# Nanobody design against a Eubacteriales spore coat protein

The binder site on this spore coat protein from Eubacteriales was a largely helical surface, extending into a loop near the C-terminus of the sequence used, which may be a single domain. All structures and outcomes here were computed, and none was tested by experiment.

Target sequence: MNEMNILTDLLEYKIMLQKWYNHALLSVVNPEAKALFTRLRDDETRDILNIQQKLLRKSTPANIIHKIFPAKPKP

Starting nanobody (VHH): QVQLVESGGGLVQAGDSLRLSCAASGRTFDILAMGWFRQAPGKERERVASILVLLNSTDYADSVKGRFTISRDNAKRTLYLQMNTLKPEDTAVYYCAAVTFLRQKYWGQGTQVTVSS

Computed backbone of the complex, before any changes:
Amino acid sequence: MNEMNILTDLLEYKIMLQKWYNHALLSVVNPEAKALFTRLRDDETRDILNIQQKLLRKSTPANIIHKIFPAKPKP
Amino acid sequence: QVQLVESGGGLVQAGDSLRLSCAASGRTFDILAMGWFRQAPGKERERVASILVLLNSTDYADSVKGRFTISRDNAKRTLYLQMNTLKPEDTAVYYCAAVTFLRQKYWGQGTQVTVSS
Repeated sequence: MNEMNILTDLLEYKIMLQKWYNHALLSVVNPEAKALFTRLRDDETRDILNIQQKLLRKSTPANIIHKIFPAKPKP
Repeated sequence: QVQLVESGGGLVQAGDSLRLSCAASGRTFDILAMGWFRQAPGKERERVASILVLLNSTDYADSVKGRFTISRDNAKRTLYLQMNTLKPEDTAVYYCAAVTFLRQKYWGQGTQVTVSS
């Protein structure tokens, strides 16, 4: 299993969870539940940043740019 | 969801300078890279300049090296393209683009730059 694919799948999952907590926080009224969801959301944010750093370490900056922004992109 | 809005285009004379801006909004924390592309009439869209957001690593097309400078203001979430010593061949619609770590791509609507001789 490719580590890049695993990290990308995990990143997507954690972004989905962070979105879910942010959405739930719009309607939660119980103060203890609100505090818990805020902590869980912030934990996911920290994990997201860590995964992003790992993905950047997999290649040189020039190689990353040329893969994602080719000289002549197709719209 | 990321929204990109370009501004700063216009009609200028050869040799002039112009600065393009691209305001980014929405969930911008997942942006891996941003860039400027251009498309002249009858030609394919081409990369002009790009930047890896977290590393501030930049890359330029050969045709604009030394004349154009890409930069980003993280606080304002705004990407810039400083265009100096403009030539008629720089005439194009300039597009701001962003790519996330999940490889989602977002484009702005474009801003026209016209350089007359």

Numbering runs sequentially along each chain, without an antibody scheme. Each step made substitutions in the parent sequence, meaning the best binder so far. The starting nanobody could not be placed reliably on the target.

Step 1. In a word, the prediction for A33P+D59S was worse. Proline restricted the backbone of CDR1, and serine removed a negative charge from CDR2. Neither parent nor variant had a dependable pose, so contacts could not explain the decline.

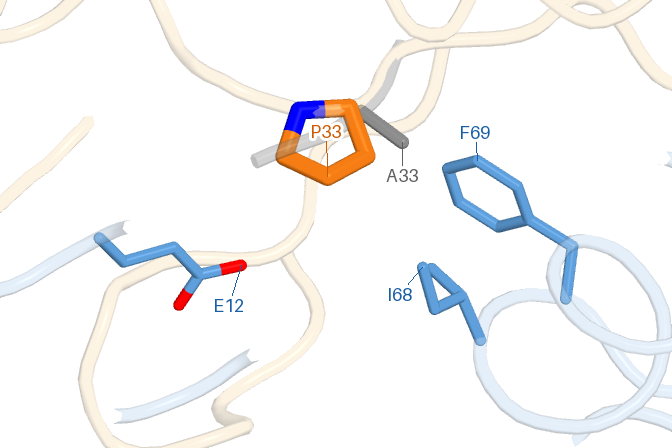
A33P near target E12, I68 and F69, with the old binder laid onto the new pose; close-ups show old side chains in gray, new ones in orange and target residues in blue. Only one of the repeated predictions is pictured each time, with dashes for its possible hydrogen bonds; some don't hold up in repeat predictions, and the text doesn't count them.

Step 2. Computationally, the binder carrying R103P bound less favorably than the parent sequence. A flexible, positive CDR3 residue became a rigid, uncharged one. The binding mode remained uncertain, leaving the cause open.

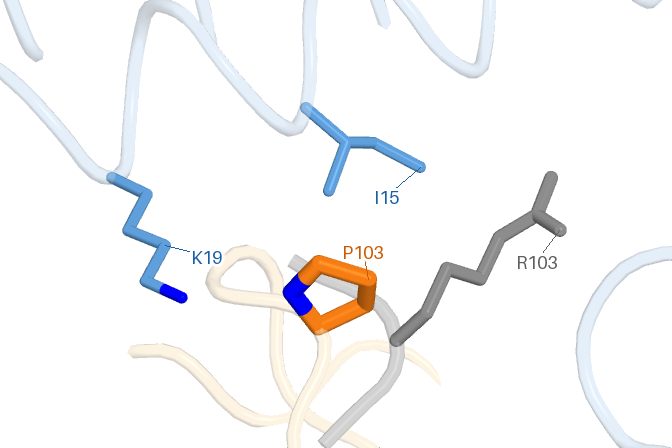
R103P near target I15 and K19, with the old binder laid onto the new pose.

Step 3. The F29L+R103L+Q104E variant's predicted affinity decreased. CDR1 lost an aromatic ring while CDR3 became more negative, again without a trustworthy pose. Both variants lacking binder R103 had fared worse, but here the other substitutions could equally have been responsible.

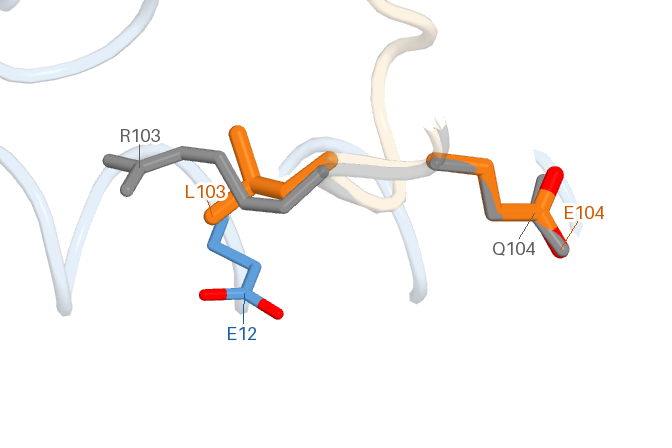
R103L+Q104E near target E12, with the old binder superimposed on the new pose.

Step 4. Upon L52F+F101Y, the complex was predicted to form less readily. CDR2 gained a bulky ring, and the ring in CDR3 gained a hydroxyl. The model was too uncertain to show whether size or polarity mattered.

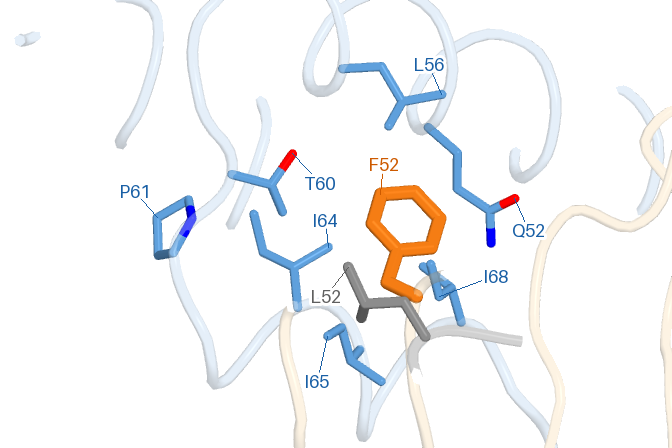
L52F with target Q52, L56, T60, P61, I64, I65 and I68.

Step 5. The computed effect of L54Q+F101W+K105M was roughly neutral. The substitutions made CDR2 more polar, enlarged a CDR3 ring and removed a CDR3 charge, without settling the pose. Their effects may have been small or may have cancelled, and the parent sequence was kept.

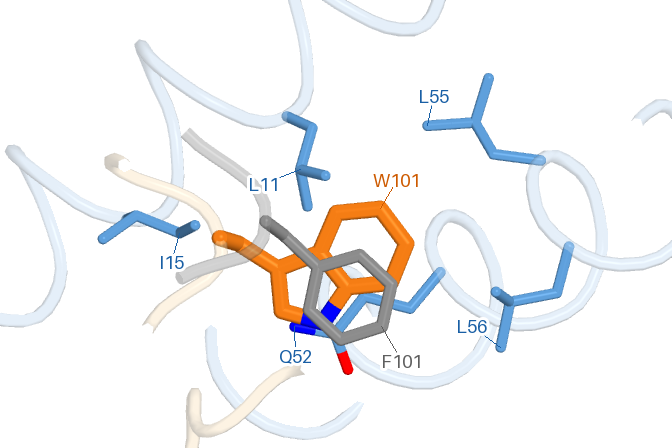
F101W with target L11, I15, Q52, L55 and L56.

Step 6. The binder carrying D30N+G35I+L102R compared unfavorably with the parent sequence in modelled binding. CDR1 lost an acid and gained a branched side chain in place of glycine, while a hydrophobic CDR3 residue became charged. There were no reliable contacts to interpret.

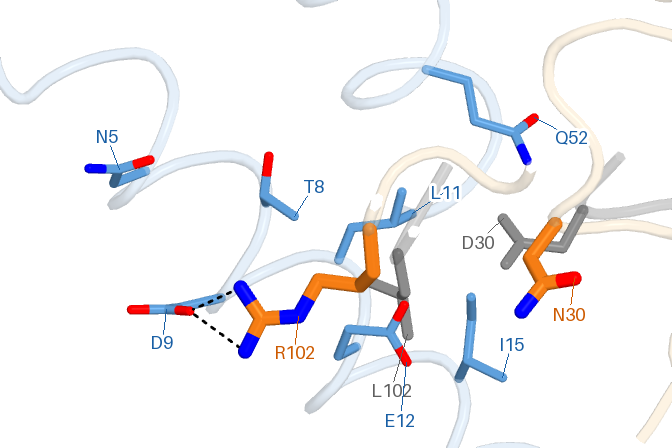
D30N+L102R with target N5, T8, D9, L11, E12, I15 and Q52.

Step 7. The L52W+L55I+F101N variant's expected affinity fell. CDR2 received a large indole and a leucine isomer, and CDR3 traded a phenyl ring for a small amide. With the binder's placement still unresolved, no single cause could be assigned.

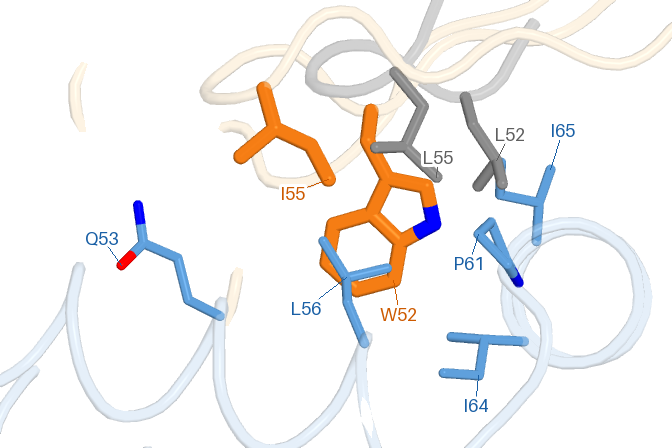
L52W+L55I with target Q53, L56, P61, I64 and I65.

Step 8. Upon A33G+A97V+L102H, the modelled complex formed more readily, and a well-defined pose appeared. In CDR3, V97 rested against target F69, while H102 lay against target T8, L11 and E12 and hydrogen-bonded to the T8 backbone. G33 in CDR1 only grazed target I68 and F69. Glycine may have made room for that hydrophobic pair while valine supplied more nonpolar surface, although none of the substitutions was tested alone. All three were carried forward.

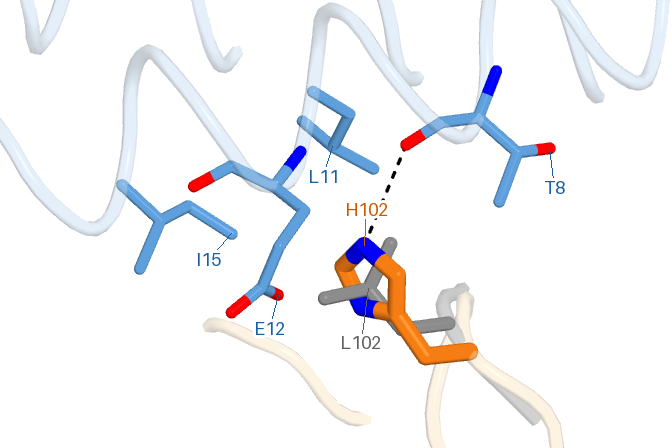
L102H with target T8, L11, E12 and I15.

Step 9. For G33L, the one-word prediction was worse. Glycine had sat at the very edge of contact with target I68 and F69, and with leucine the pose became unreliable. Although leucine suits such neighbors chemically, there was probably too little space for it.

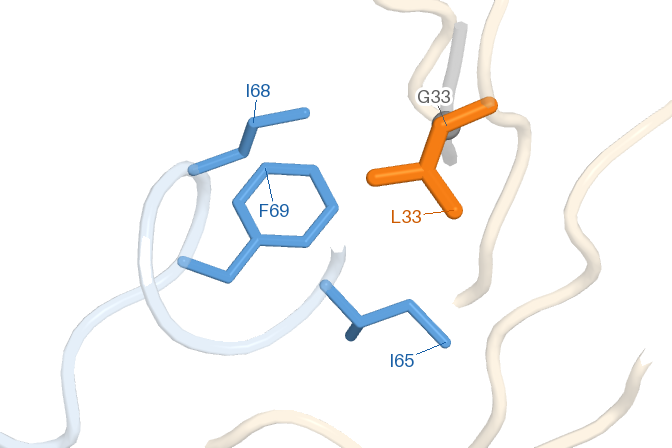
G33L with target I65, I68 and F69.

Step 10. Computationally, the binder carrying G33L+V97A bound far less favorably than the parent sequence. Besides adding bulk near target I68 and F69, it shortened the CDR3 side chain that had met F69, and no dependable pose remained. The drop exceeded that for G33L alone, suggesting that the two extra methyl groups of binder V97 provided useful packing.

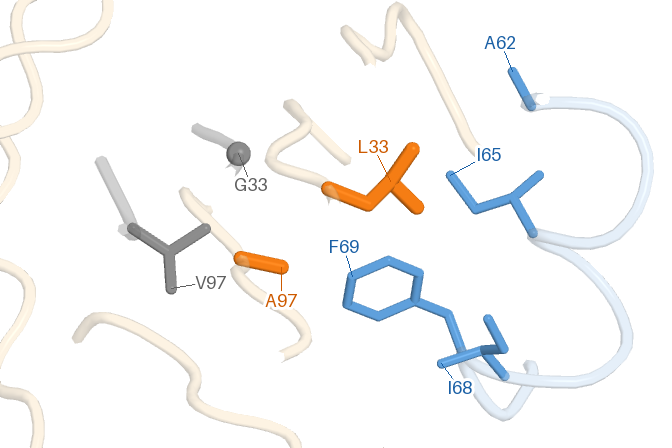
G33L+V97A with target A62, I65, I68 and F69.

Step 11. The V99K variant's predicted affinity decreased sharply. V99 in CDR3 had nestled against target I68 and F69, whereas the lysine variant could not be positioned with confidence. A long, charged side chain was probably costly to bury against these nonpolar residues.

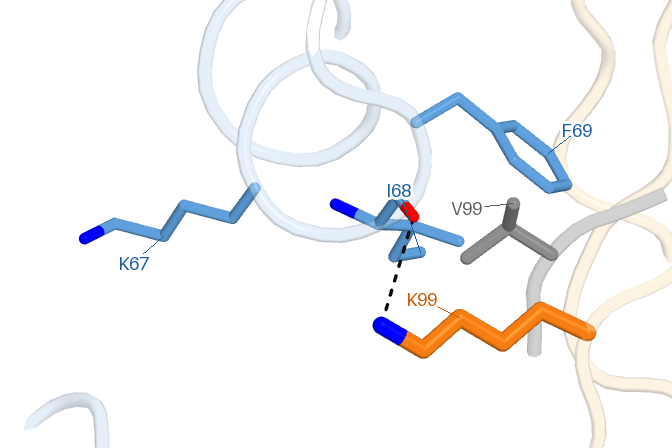
V99K with target K67, I68 and F69.

Step 12. Upon L52I+H102L, the complex was predicted to form more readily. I52 in CDR2 kept leucine's contacts with target P61, I64 and I65. The restored L102 in CDR3 gave up the hydrogen bond to target T8 and lay against L11, E12 and I15. Elsewhere, binder R27 exchanged its salt bridge with target E12 and its contact with I15 for contact with K19, and the backbone of binder F29 lost a hydrogen bond to target Q52. A better hydrophobic fit may have outweighed the polar losses, but neither substitution could be credited separately. Both entered the parent sequence.

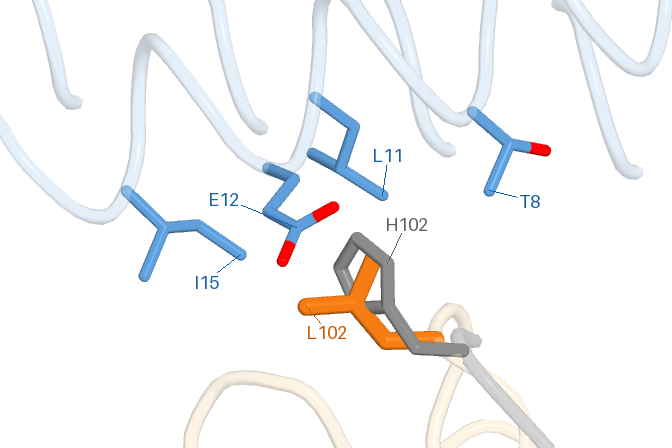
H102L with target T8, L11, E12 and I15.

Step 13. Put briefly, the prediction for L32F+L54Q was much worse. In the parent sequence, L32 in CDR1 had touched target I64 and I68, and L54 in CDR2 had touched target L56. The variant had no clear binding mode, so this step alone could not distinguish crowding by the ring from an effect of the amide.

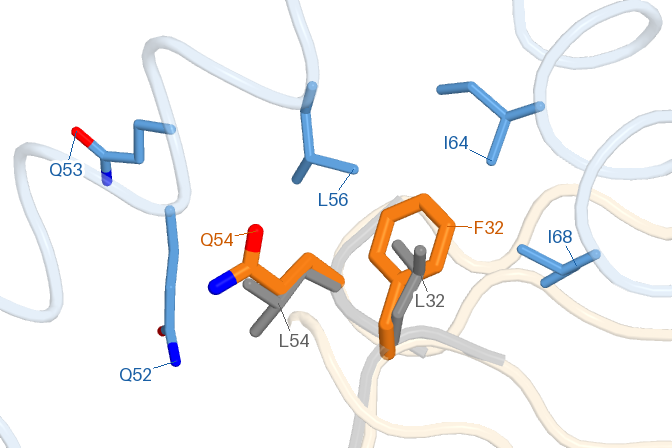
L32F+L54Q near target Q52, Q53, L56, I64 and I68, with the variant laid onto the earlier design's pose.

Step 14. The binder carrying I52S+F101L was computed to bind far less favorably than the parent sequence. Binder I52 had covered target P61, I64 and I65, and binder F101 had spanned target L11, Q52, L55 and L56. Shrinking both probably stripped packing from two patches at once. The pose became uncertain, and the share due to each substitution was unknown.

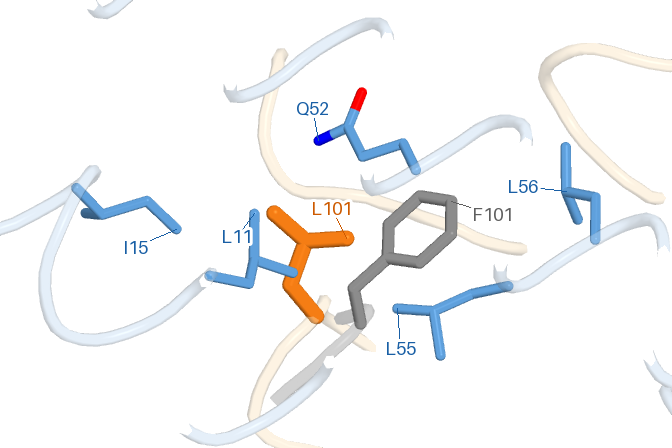
F101L near target L11, I15, Q52, L55 and L56, with the variant superimposed on the earlier design's pose.

Step 15. The L54Q variant's predicted affinity increased greatly. Glutamine in CDR2 preserved leucine's contact with target L56 and added a hydrogen bond to target Q52, which also regained its bond to the backbone of binder F29. The side chain seemed to suit this mixed surface, offering methylenes for packing and an amide for bonding. L54Q was carried forward. The result also implicated L32F in the loss at step 13, perhaps through excess bulk.

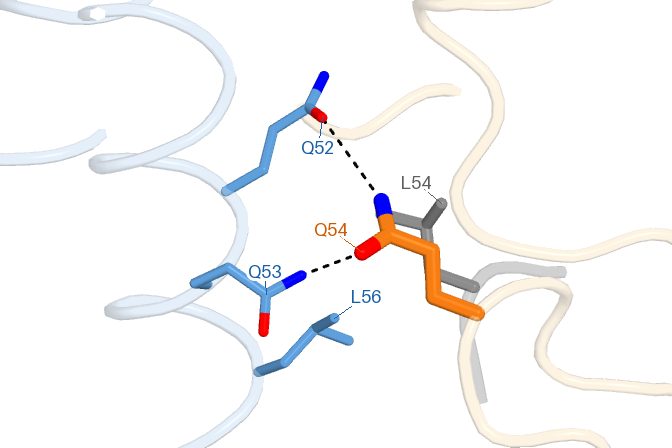
L54Q with target Q52, Q53 and L56.

Step 16. Upon L32Y+S50T+I52T, the modelled complex formed far less readily, and the pose shifted. Binder Y32 met target L56, S59 and I64, losing leucine's contact with I68. In CDR2, position 50 moved from target F69 to I65, and T52 retained only target P61. Hydrogen bonds from binder R47 to the target F69 backbone and from binder Q54 to target Q52 disappeared, as did contact between binder S57 and target P61. A larger residue at 32 and a smaller, polar one at 52 echoed steps 13 and 14, though the three effects were not separated.

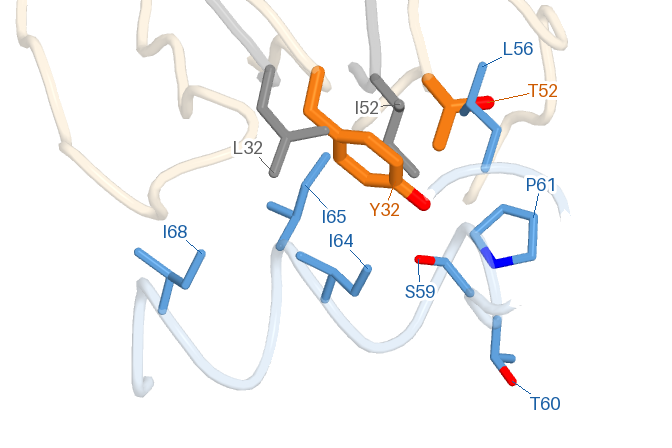
L32Y+I52T with target L56, S59, T60, P61, I64, I65 and I68.

The best design came from step 15 and differed from the start by A33G+L52I+L54Q+A97V. Its interface was modelled with confidence, and its predicted binding was far better than that of the starting nanobody.

Final sequence: QVQLVESGGGLVQAGDSLRLSCAASGRTFDILGMGWFRQAPGKERERVASIIVQLNSTDYADSVKGRFTISRDNAKRTLYLQMNTLKPEDTAVYYCVAVTFLRQKYWGQGTQVTVSS

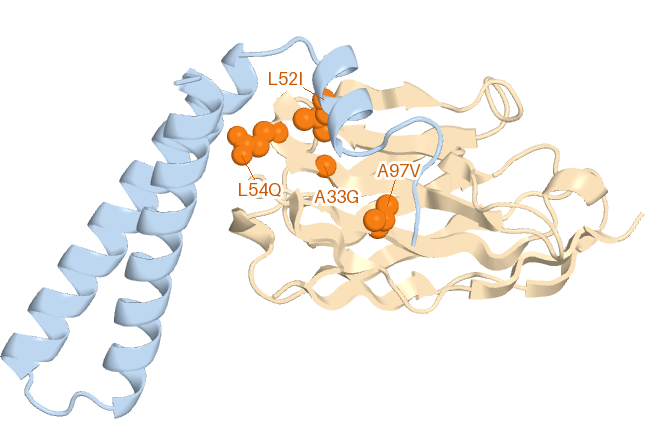
The final complex, with the target in pale blue, the binder in pale orange and side chains that differ from the start as orange spheres.

The predictions favored compact hydrophobic side chains along target P61, I64, I65, I68 and F69, supplied by binder L32, I52, V97 and V99, with G33 apparently leaving room. Framework residues F37 and R47 added packing and a hydrogen bond at target F69. Binder F101 and L102 gave larger nonpolar cover to target L11, I15, L55 and L56, while binder F29 lay on target T45, I48 and L49. At target Q52, the favored partners were the amide of binder Q54 and the backbone of binder F29. The predictions argued against bulk at binder position 33, positive charge at 99, an aromatic ring at 32 and, on the weaker evidence of combined substitutions, smaller side chains at 52, 97 and 101.